A minibinder for a family 24 glycoside hydrolase

The surface this binder covers is a patch of beta strands edged by loops and short helices, with a mix of aromatic, aliphatic, acidic and small polar side chains. It belongs to a glycoside hydrolase family 24 protein from Alphaproteobacteria, and the sequence may represent just one domain.

Target: MIEEFQDILFPQNLGFSVSRIIERFTKVQNFLSGHEQRNTAKYHSKRKYMLGVAAKSFAELAKVTDFYEARRGPLIGFKWHDILDFKSCAIEDDISASDQKIGIYDGVVSEFQLTKTYGDAVDDEQNYIRKITKPRATSLRIAVDEVELSASHFWVDGLTGIVSILPSAGLVVDAQISAGYEFDVAVRFAGNELQVDYSSFKAGEIAQIPLIEILD

Starting minibinder, 89 residues: MLDDYRLSDAELAGFNDRERSVLQALVQFSQRAIADGNDPIAVYLFLGGQVRKRTGSDEALRFFLAWAAEREPDVADELLRRAHERFNS

Predicted complex (target, then binder):
Amino acid sequence: MIEEFQDILFPQNLGFSVSRIIERFTKVQNFLSGHEQRNTAKYHSKRKYMLGVAAKSFAELAKVTDFYEARRGPLIGFKWHDILDFKSCAIEDDISASDQKIGIYDGVVSEFQLTKTYGDAVDDEQNYIRKITKPRATSLRIAVDEVELSASHFWVDGLTGIVSILPSAGLVVDAQISAGYEFDVAVRFAGNELQVDYSSFKAGEIAQIPLIEILD
Amino acid sequence: MLDDYRLSDAELAGFNDRERSVLQALVQFSQRAIADGNDPIAVYLFLGGQVRKRTGSDEALRFFLAWAAEREPDVADELLRRAHERFNS
């Protein structure tokens, strides 16, 4: 059975350029009265990346082509490192176990989905809460009521972003669980073709490699 | 180091990439958790549940429990008895 996602990063060390796109699905309606109404049916944004690989050897271009074929174009997802948004904190800061509040222990369930909150509102309905499914497991730090928990008491599923805390951690009801981490973006190739332009001088380019975030 | 423990390719024969990744991670994690003073039976029973939940594979669960029983011969019978009660309901 072919898996829908593979735990592999898009090839690094190719010196590519990137156009990063954050897509929202807000509908803006303008009425004859001059009033404006804004609505959305989709809570989550979707990220897109347009990559360019220029002036590279045939061997370097073959790495991209081989990667594309191994995923069968858009069929199989993979990981992308977004250098502008890959931490539980600001890019210039060090990760802290208290960076992101990910849940409150209810006395029963000791599994917590990693999330990143965008916004400063006290009411979470006013903030955007992003589901993080591809954490870098070795970067993960967990705090319980602001006190860091030993790594021997938790693990994370690197393909779902669900943290499991061992019973021996001794969580008490209403304990605030928080997390610090680095993460990658789940993406796929956007289309069913990859165009490679080359010359007789054994050099070439791929003008656009469209990647699209997989939400789920 | 405990972080260097790894299952061999031969031990993982017949498992897909997802199952292998989960088994490797949980085998390594179990050794760190036990070295930190956690009760081995409690650790292995909890992680067995995680193996089945994350892989959807009863074969991966049986492998993990058999492996755990070999690691803890003094409590293997009790581990497997409790695992049978927990995972076959």
């Amino acid at each position: 059975m072919i898996e829908e996602f593979q735990d592999i990063l898009f090839p690094q060390n190719l010196g590519f350029s990137v156009s990063r796109i954050i897509e929202r699905f807000t509908k803006v309606q303008n009425f004859l009265s001059g009033h404006e109404q804004r609505n959305t049916a989709k809570y989550h944004s979707k990220r897109k990346y347009m990559l360019g690989v220029a002036a590279k050897s045939f061997a370097e271009l073959a790495k991209v082509t081989d990667f594309y074929e191994a995923r069968r174009g858009p069929l199989i997802g993979f990981k992308w490192h977004d250098i502008l948004d890959f931490k539980s904190c600001a890019i210039e800061d060090d990760i802290s176990a208290s960076d992101q509040k990910i849940g409150i222990y209810d006395g029963v369930v000791s599994e917590f989905q990693l999330t990143k909150t965008y916004g400063d509102a006290v009411d979470d309905e006013q903030n955007y809460i992003r589901k993080i499914t591809k954490p870098r497991a070795t970067s993960l730090r967990i705090a319980v009521d602001e006190v860091e928990l030993s790594a021997s008491h938790f693990w994370v599923d690197g393909l779902t972003g669900i943290v499991s805390i061992l019973p021996s951690a001794g969580l008490v009801v209403d304990a605030q669980i928080s997390a610090g981490y680095e993460f990658d973006v789940a993406v796929r190739f956007a289309g069913n073709e990859l165009q490679v332009d080359y010359s007789s001088f054994k050099a070439g380019e791929i003008a656009q490699i469209p990647l699209i975030e997989i939400l789920d | 180091m405990l972080d260097d423990y790894r299952l061999s390719d031969a031990e993982l024969a017949g498992f897909n990439d997802r199952e292998r990744s989960v088994l490797q991670a949980l085998v390594q994690f179990s050794q760190r958790a036990i070295a930190d003073g956690n009760d081995p039976i409690a650790v292995y029973l909890f992680l067995g549940g995680q193996v089945r939940k994350r892989t959807g594979s009863d074969e991966a669960l049986r492998f993990f429990l058999a492996w755990a029983a070999e690691r803890e011969p003094d409590v293997a019978d009790e581990l497997l008895r409790r695992a049978h009660e927990r995972f076959n309901s």

Every structure and binding outcome here comes from computational prediction, and none is measured. Each round mutates the best design so far and is judged against it.

1. Does F29Y/R32K/D36L/R54T outperform the starting design in binding the target? Prediction: no, it does far worse. In the starting binder, F29 rests against target S152, F154, W155 and L166, while R32 grazes target S152 and D36 hydrogen-bonds to it. Binder R54 forms salt bridges with target E111 and D157. The variant has no reliable pose. Losing polar partners may hurt, but no single mutation can be blamed.

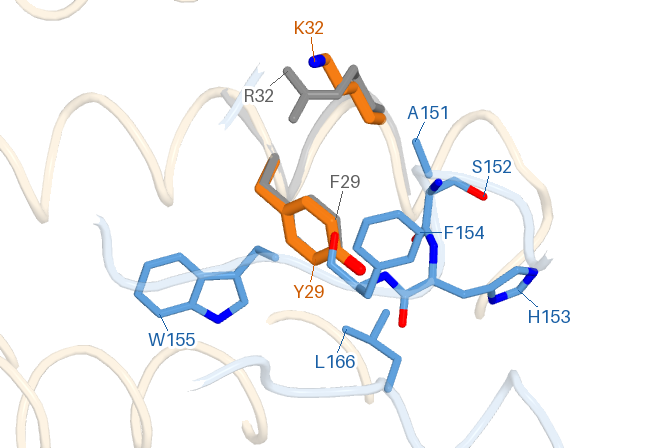
F29Y and R32K overlaid on the earlier pose near target S152, F154 and W155, with old side chains gray, new ones orange and target residues blue. In every panel, a dashed line is a polar contact in that particular model; the discussion ignores those that don't recur across predictions.

2. What is the verdict on N38Q? Prediction: favourable, as modelled binding goes up. Binder N38, in a loop, hydrogen-bonds to target S168. Glutamine keeps that bond, adds bonds to target H153 and the S152 backbone, and packs against H153 and S168. Its extra methylene probably gives the amide the reach it needs. N38Q is kept.

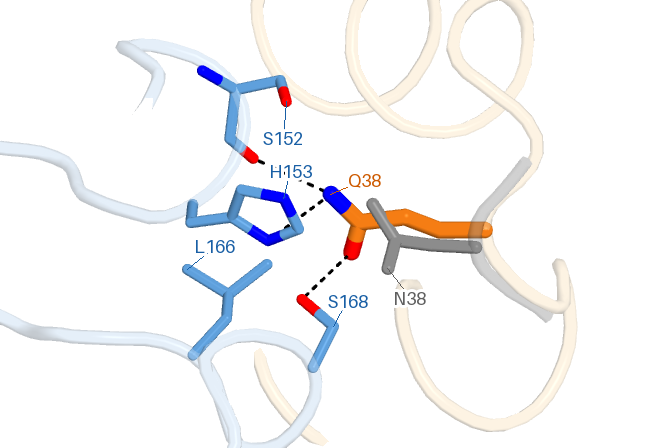
N38Q with target S152, H153 and S168.

3. True or false: K53R/R54H/R86L makes a weaker binder? Prediction: false, it is expected to be stronger. On binder helix 2, R53 preserves lysine's salt bridge to target E111. H54 trades arginine's salt bridge to E111 and bond to target S164 for hydrogen bonds to E111 and D157, still lying against target W155 and I162. Position 86, on helix 4, makes no lasting contact. Credit cannot be divided, and all three carry forward.

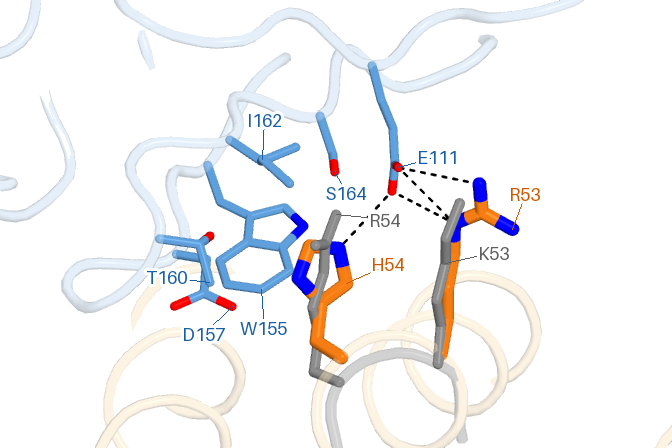
R54H and K53R with target E111, W155 and D157.

4. True or false: D3S favors binding relative to the best design so far? Prediction: false, computed binding is essentially unaffected. Neither side chain at this binder loop position holds a steady contact with the target, which probably explains the indifference. D3 stays.

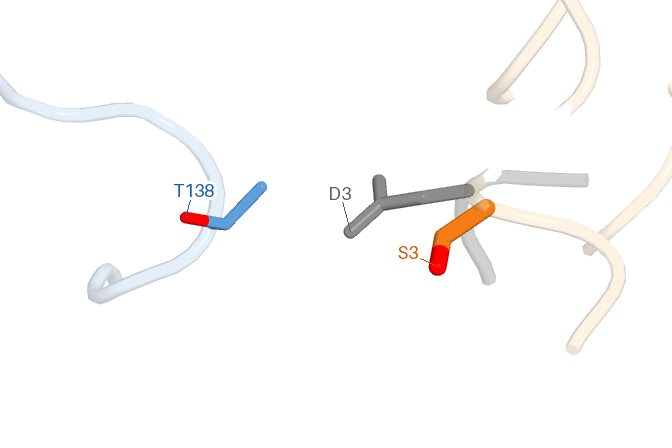
D3S with target T138.

5. Does H54Y strengthen the binder's hold? Prediction: no, modelled binding gets far weaker. Tyrosine keeps histidine's packing and its bond to target E111, but hydrogen-bonds to target S164 instead of D157. The larger ring may sit poorly between the acidic residues, though the contacts alone do not explain so large a drop. H54 stays.

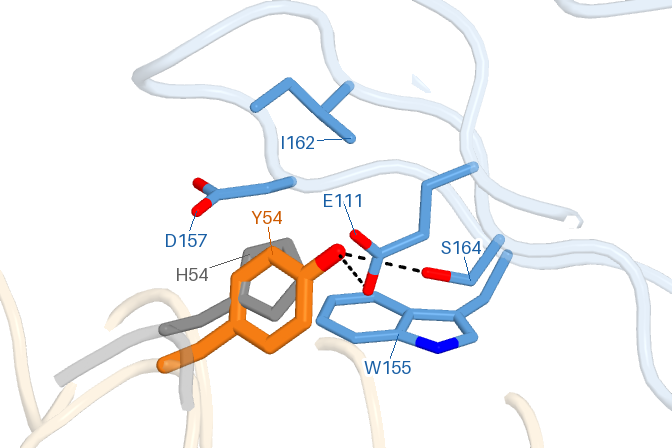
H54Y with target E111, D157 and S164.

6. Would R18N/V22Y/D36N/F46M give the target a stronger partner? Prediction: no, a far weaker one, with no dependable pose. On binder helix 1, R18 ordinarily forms a salt bridge with target D157, V22 brushes target W155 and D157, and D36 bonds to target S152. On helix 2, F46 leans on target L166 and P167. Lost charge pairing or added bulk at 22 could be responsible. The set is discarded.

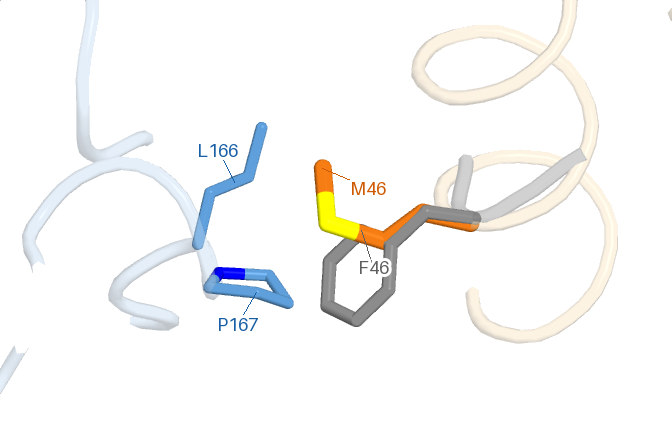
F46M overlaid on the earlier pose beside target L166 and P167.

7. Is it fair to say F46Y/Q50V outperforms the best design so far? Prediction: yes, it binds better in the model. Binder Y46 retains phenylalanine's contacts, extends them to target S164 and I165, and hydrogen-bonds to target S110 and the backbones of S110 and I165. Binder V50 gives up glutamine's bonds to target W155 and S164 but still touches W155. The new hydroxyl plausibly anchors the ring, although valine may contribute too. Both are kept.

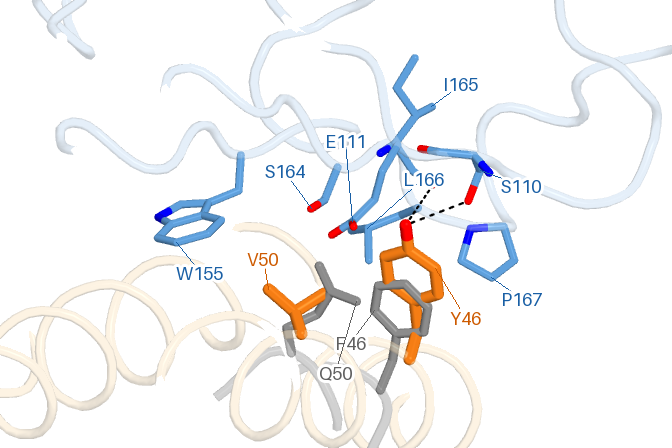
F46Y and Q50V with target S110, W155 and I165.

8. What verdict does F29R/Y46E earn? Prediction: unfavourable, with a steep fall in computed binding. Binder F29 and Y46 cover a largely nonpolar stretch that includes target W155, L166 and P167. Charged replacements probably suit it badly, and the variant cannot be placed with confidence. Both rings stay.

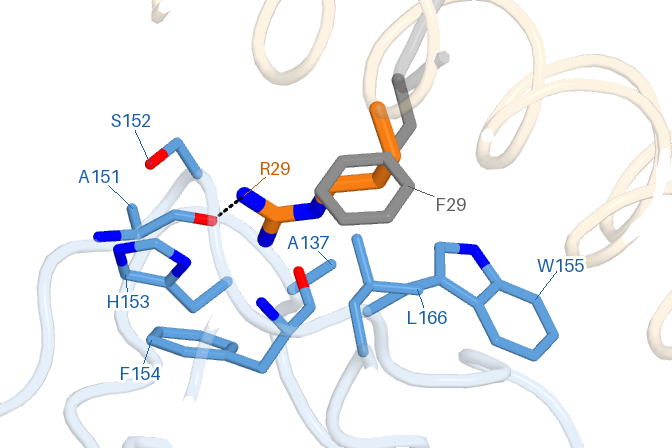
F29R with target F154, W155 and L166.

9. True or false: Q38Y/Y46S weakens the binder? Prediction: true, it is expected to be much weaker. Binder Q38 hydrogen-bonds to target S152, H153 and S168, a network tyrosine may be too bulky to join. Serine seems too short to replace binder Y46 along target S164 to P167. No trustworthy pose emerges, and the pair is dropped.

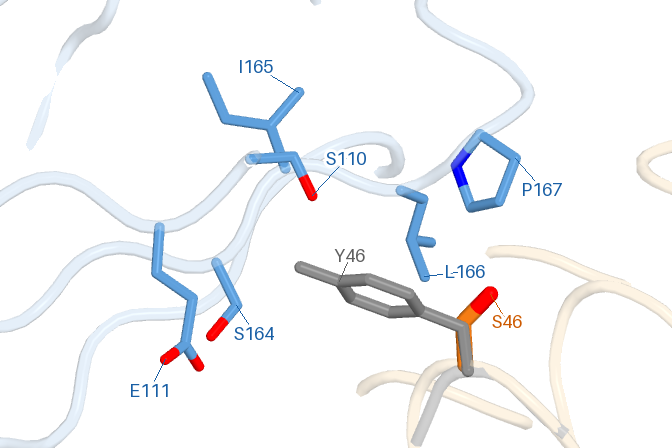
Y46S overlaid on the earlier pose near target S110, I165 and P167.

10. True or false: A25N/V50Q/H54R/E72D would favor binding? Prediction: false, it strongly disfavors modelled binding. On binder helix 1, N25 keeps alanine's contact with target W155 and adds a bond to the V156 backbone. Binder Q50 exchanges W155 packing for a bond to target S164, R54 replaces histidine's hydrogen bonds with an E111 salt bridge and an S164 bond, and loop position 72 stays unengaged. Binder Q38 also loses packing, and Y46 a bond to target S110, so the cost may be spread around. None is kept.

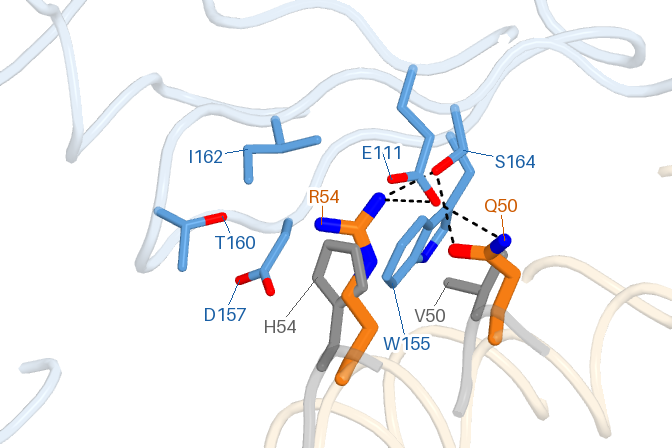
H54R and V50Q with target E111, W155 and S164.

11. Does N16S/A25N/R53K/L61F tighten the binder's grip? Prediction: no, computed binding gets weaker. In a binder loop, S16 hydrogen-bonds to target E3, which N16 only skims. Binder N25 still touches target W155, K53 still pairs with target E111, and position 61 on helix 3 has no stable contact. These contacts do not explain the loss, and the set is dropped.

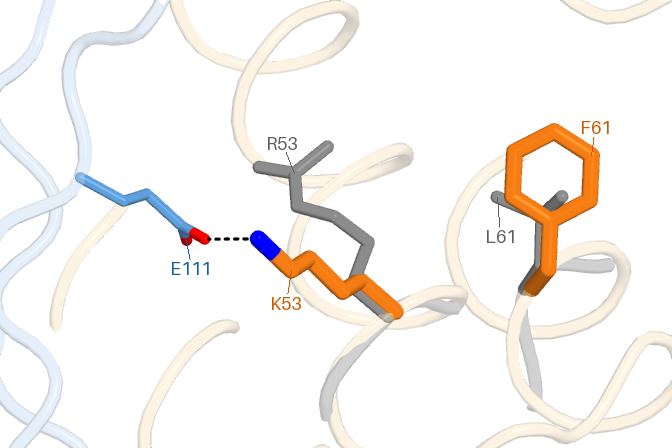
R53K and L61F with target E111.

12. Could A25S/Q31M/H54R/L61M offer the target a stronger partner? Prediction: yes, a stronger one in the model. Binder S25 adds a hydrogen bond to target W155 while preserving alanine's packing. Binder R54 swaps histidine's bonds to target E111 and D157 for a salt bridge with E111. Positions 31 and 61 make no steady contact before or after. A small hydroxyl beside the tryptophan may help, but it is not tested alone. All four carry forward.

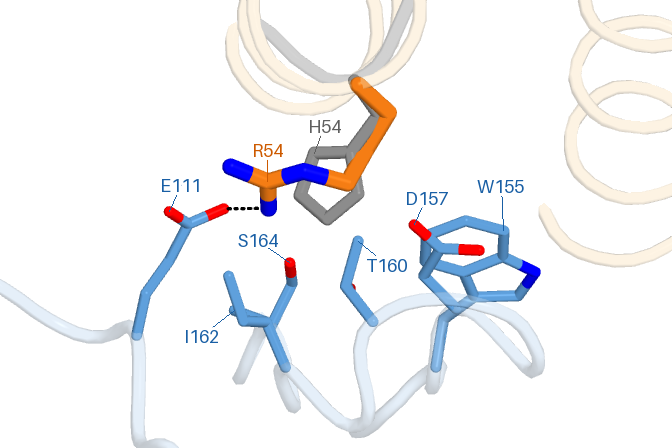
H54R with target E111, W155 and D157.

13. True or false: N16D/F29Y makes binding weaker? Prediction: true, and by a large computed margin. Binder D16 puts a negative charge near target E3, where asparagine was neutral. Binder Y29 keeps phenylalanine's packing and bonds to the target backbone at S152 and F154, while binder R18 loses its backbone bond to E3. Charge repulsion or the cost of burying a hydroxyl could outweigh the gains. Neither is kept.

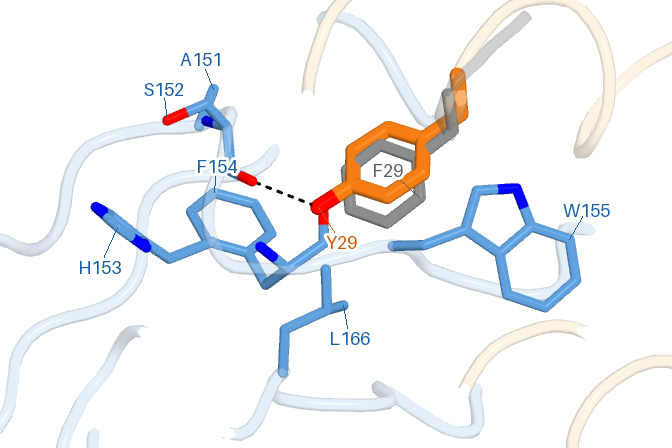
F29Y with target S152, F154 and W155.

14. True or false: D36N/V50E improves binding over the best design so far? Prediction: false, expected binding falls sharply. Binder D36 bonds to target S152, and V50 sits against target W155. The variant has no convincing pose, perhaps because the amide is a poorer partner for serine or because glutamate buries a charge beside the ring. D36 and V50 stay.

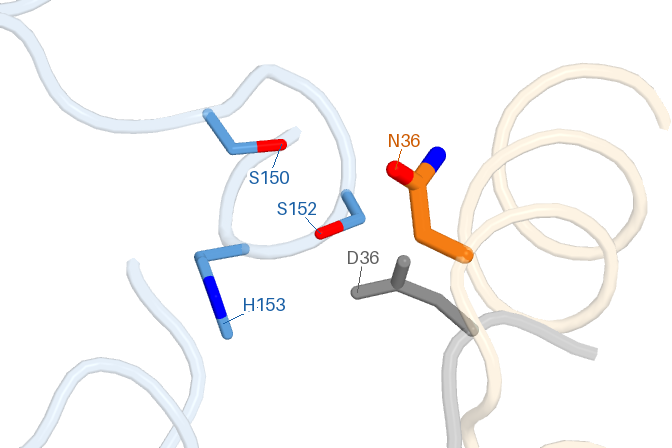
D36N with target S150, S152 and H153.

15. Does R18F/R54G strengthen the hold on the target? Prediction: no, modelled binding becomes far weaker. Binder R18 pairs with target D157, while binder R54 pairs with target E111 and lies across W155, D157 and I162. Neither replacement can form a salt bridge, and glycine may also loosen helix 2, which could explain why no credible pose appears. Both arginines stay.

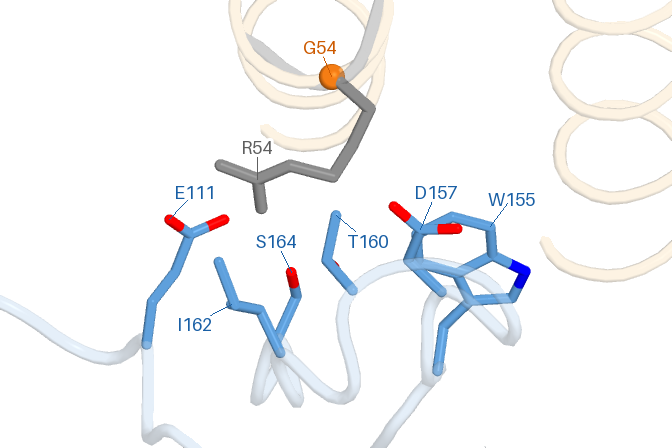
R54G overlaid on the earlier pose near target E111, W155 and D157.

The best design overall comes from round 12 and is predicted to bind far better than the start. It carries A25S/Q31M/N38Q/F46Y/Q50V/K53R/L61M/R86L, with position 54 back at its original arginine.

Final design: MLDDYRLSDAELAGFNDRERSVLQSLVQFSMRAIADGQDPIAVYLYLGGVVRRRTGSDEAMRFFLAWAAEREPDVADELLRRAHELFNS

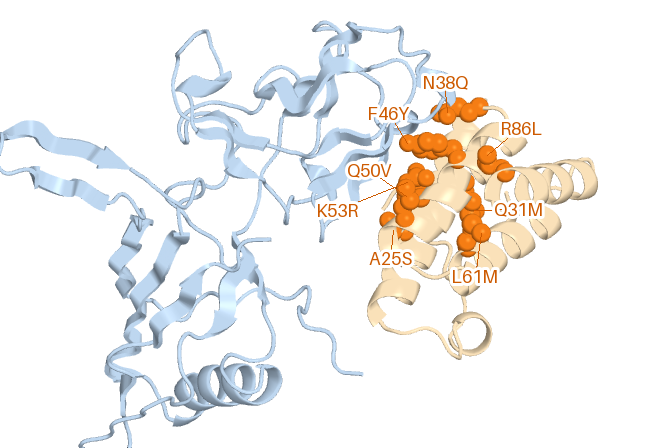
The final complex, with the target pale blue, the binder pale orange and side chains that differ from the start as orange spheres.

What does this target want? The predictions favor a mostly nonpolar cover for target W155 and L166, supplied by binder L26, F29, L47 and V50, with a small serine alongside at 25. They also favor side chains that both pack and hydrogen-bond: binder Y46 toward target S110 and S164 to P167, D36 against target S152, and Q38 reaching target S152, H153 and S168. Only the glutamine's benefit is shown in isolation.

For the acidic target residues E111 and D157, the predictions favor binder arginines at 18, 53 and 54. Histidine also serves at 54, but tyrosine there is one to avoid. With less certainty, because these mutations come in groups, they argue against charges at 29, 46 or 50, tyrosine at 29 or 38, asparagine at 25, an acid at 16, replacing D36, and very small residues at 46 or 54.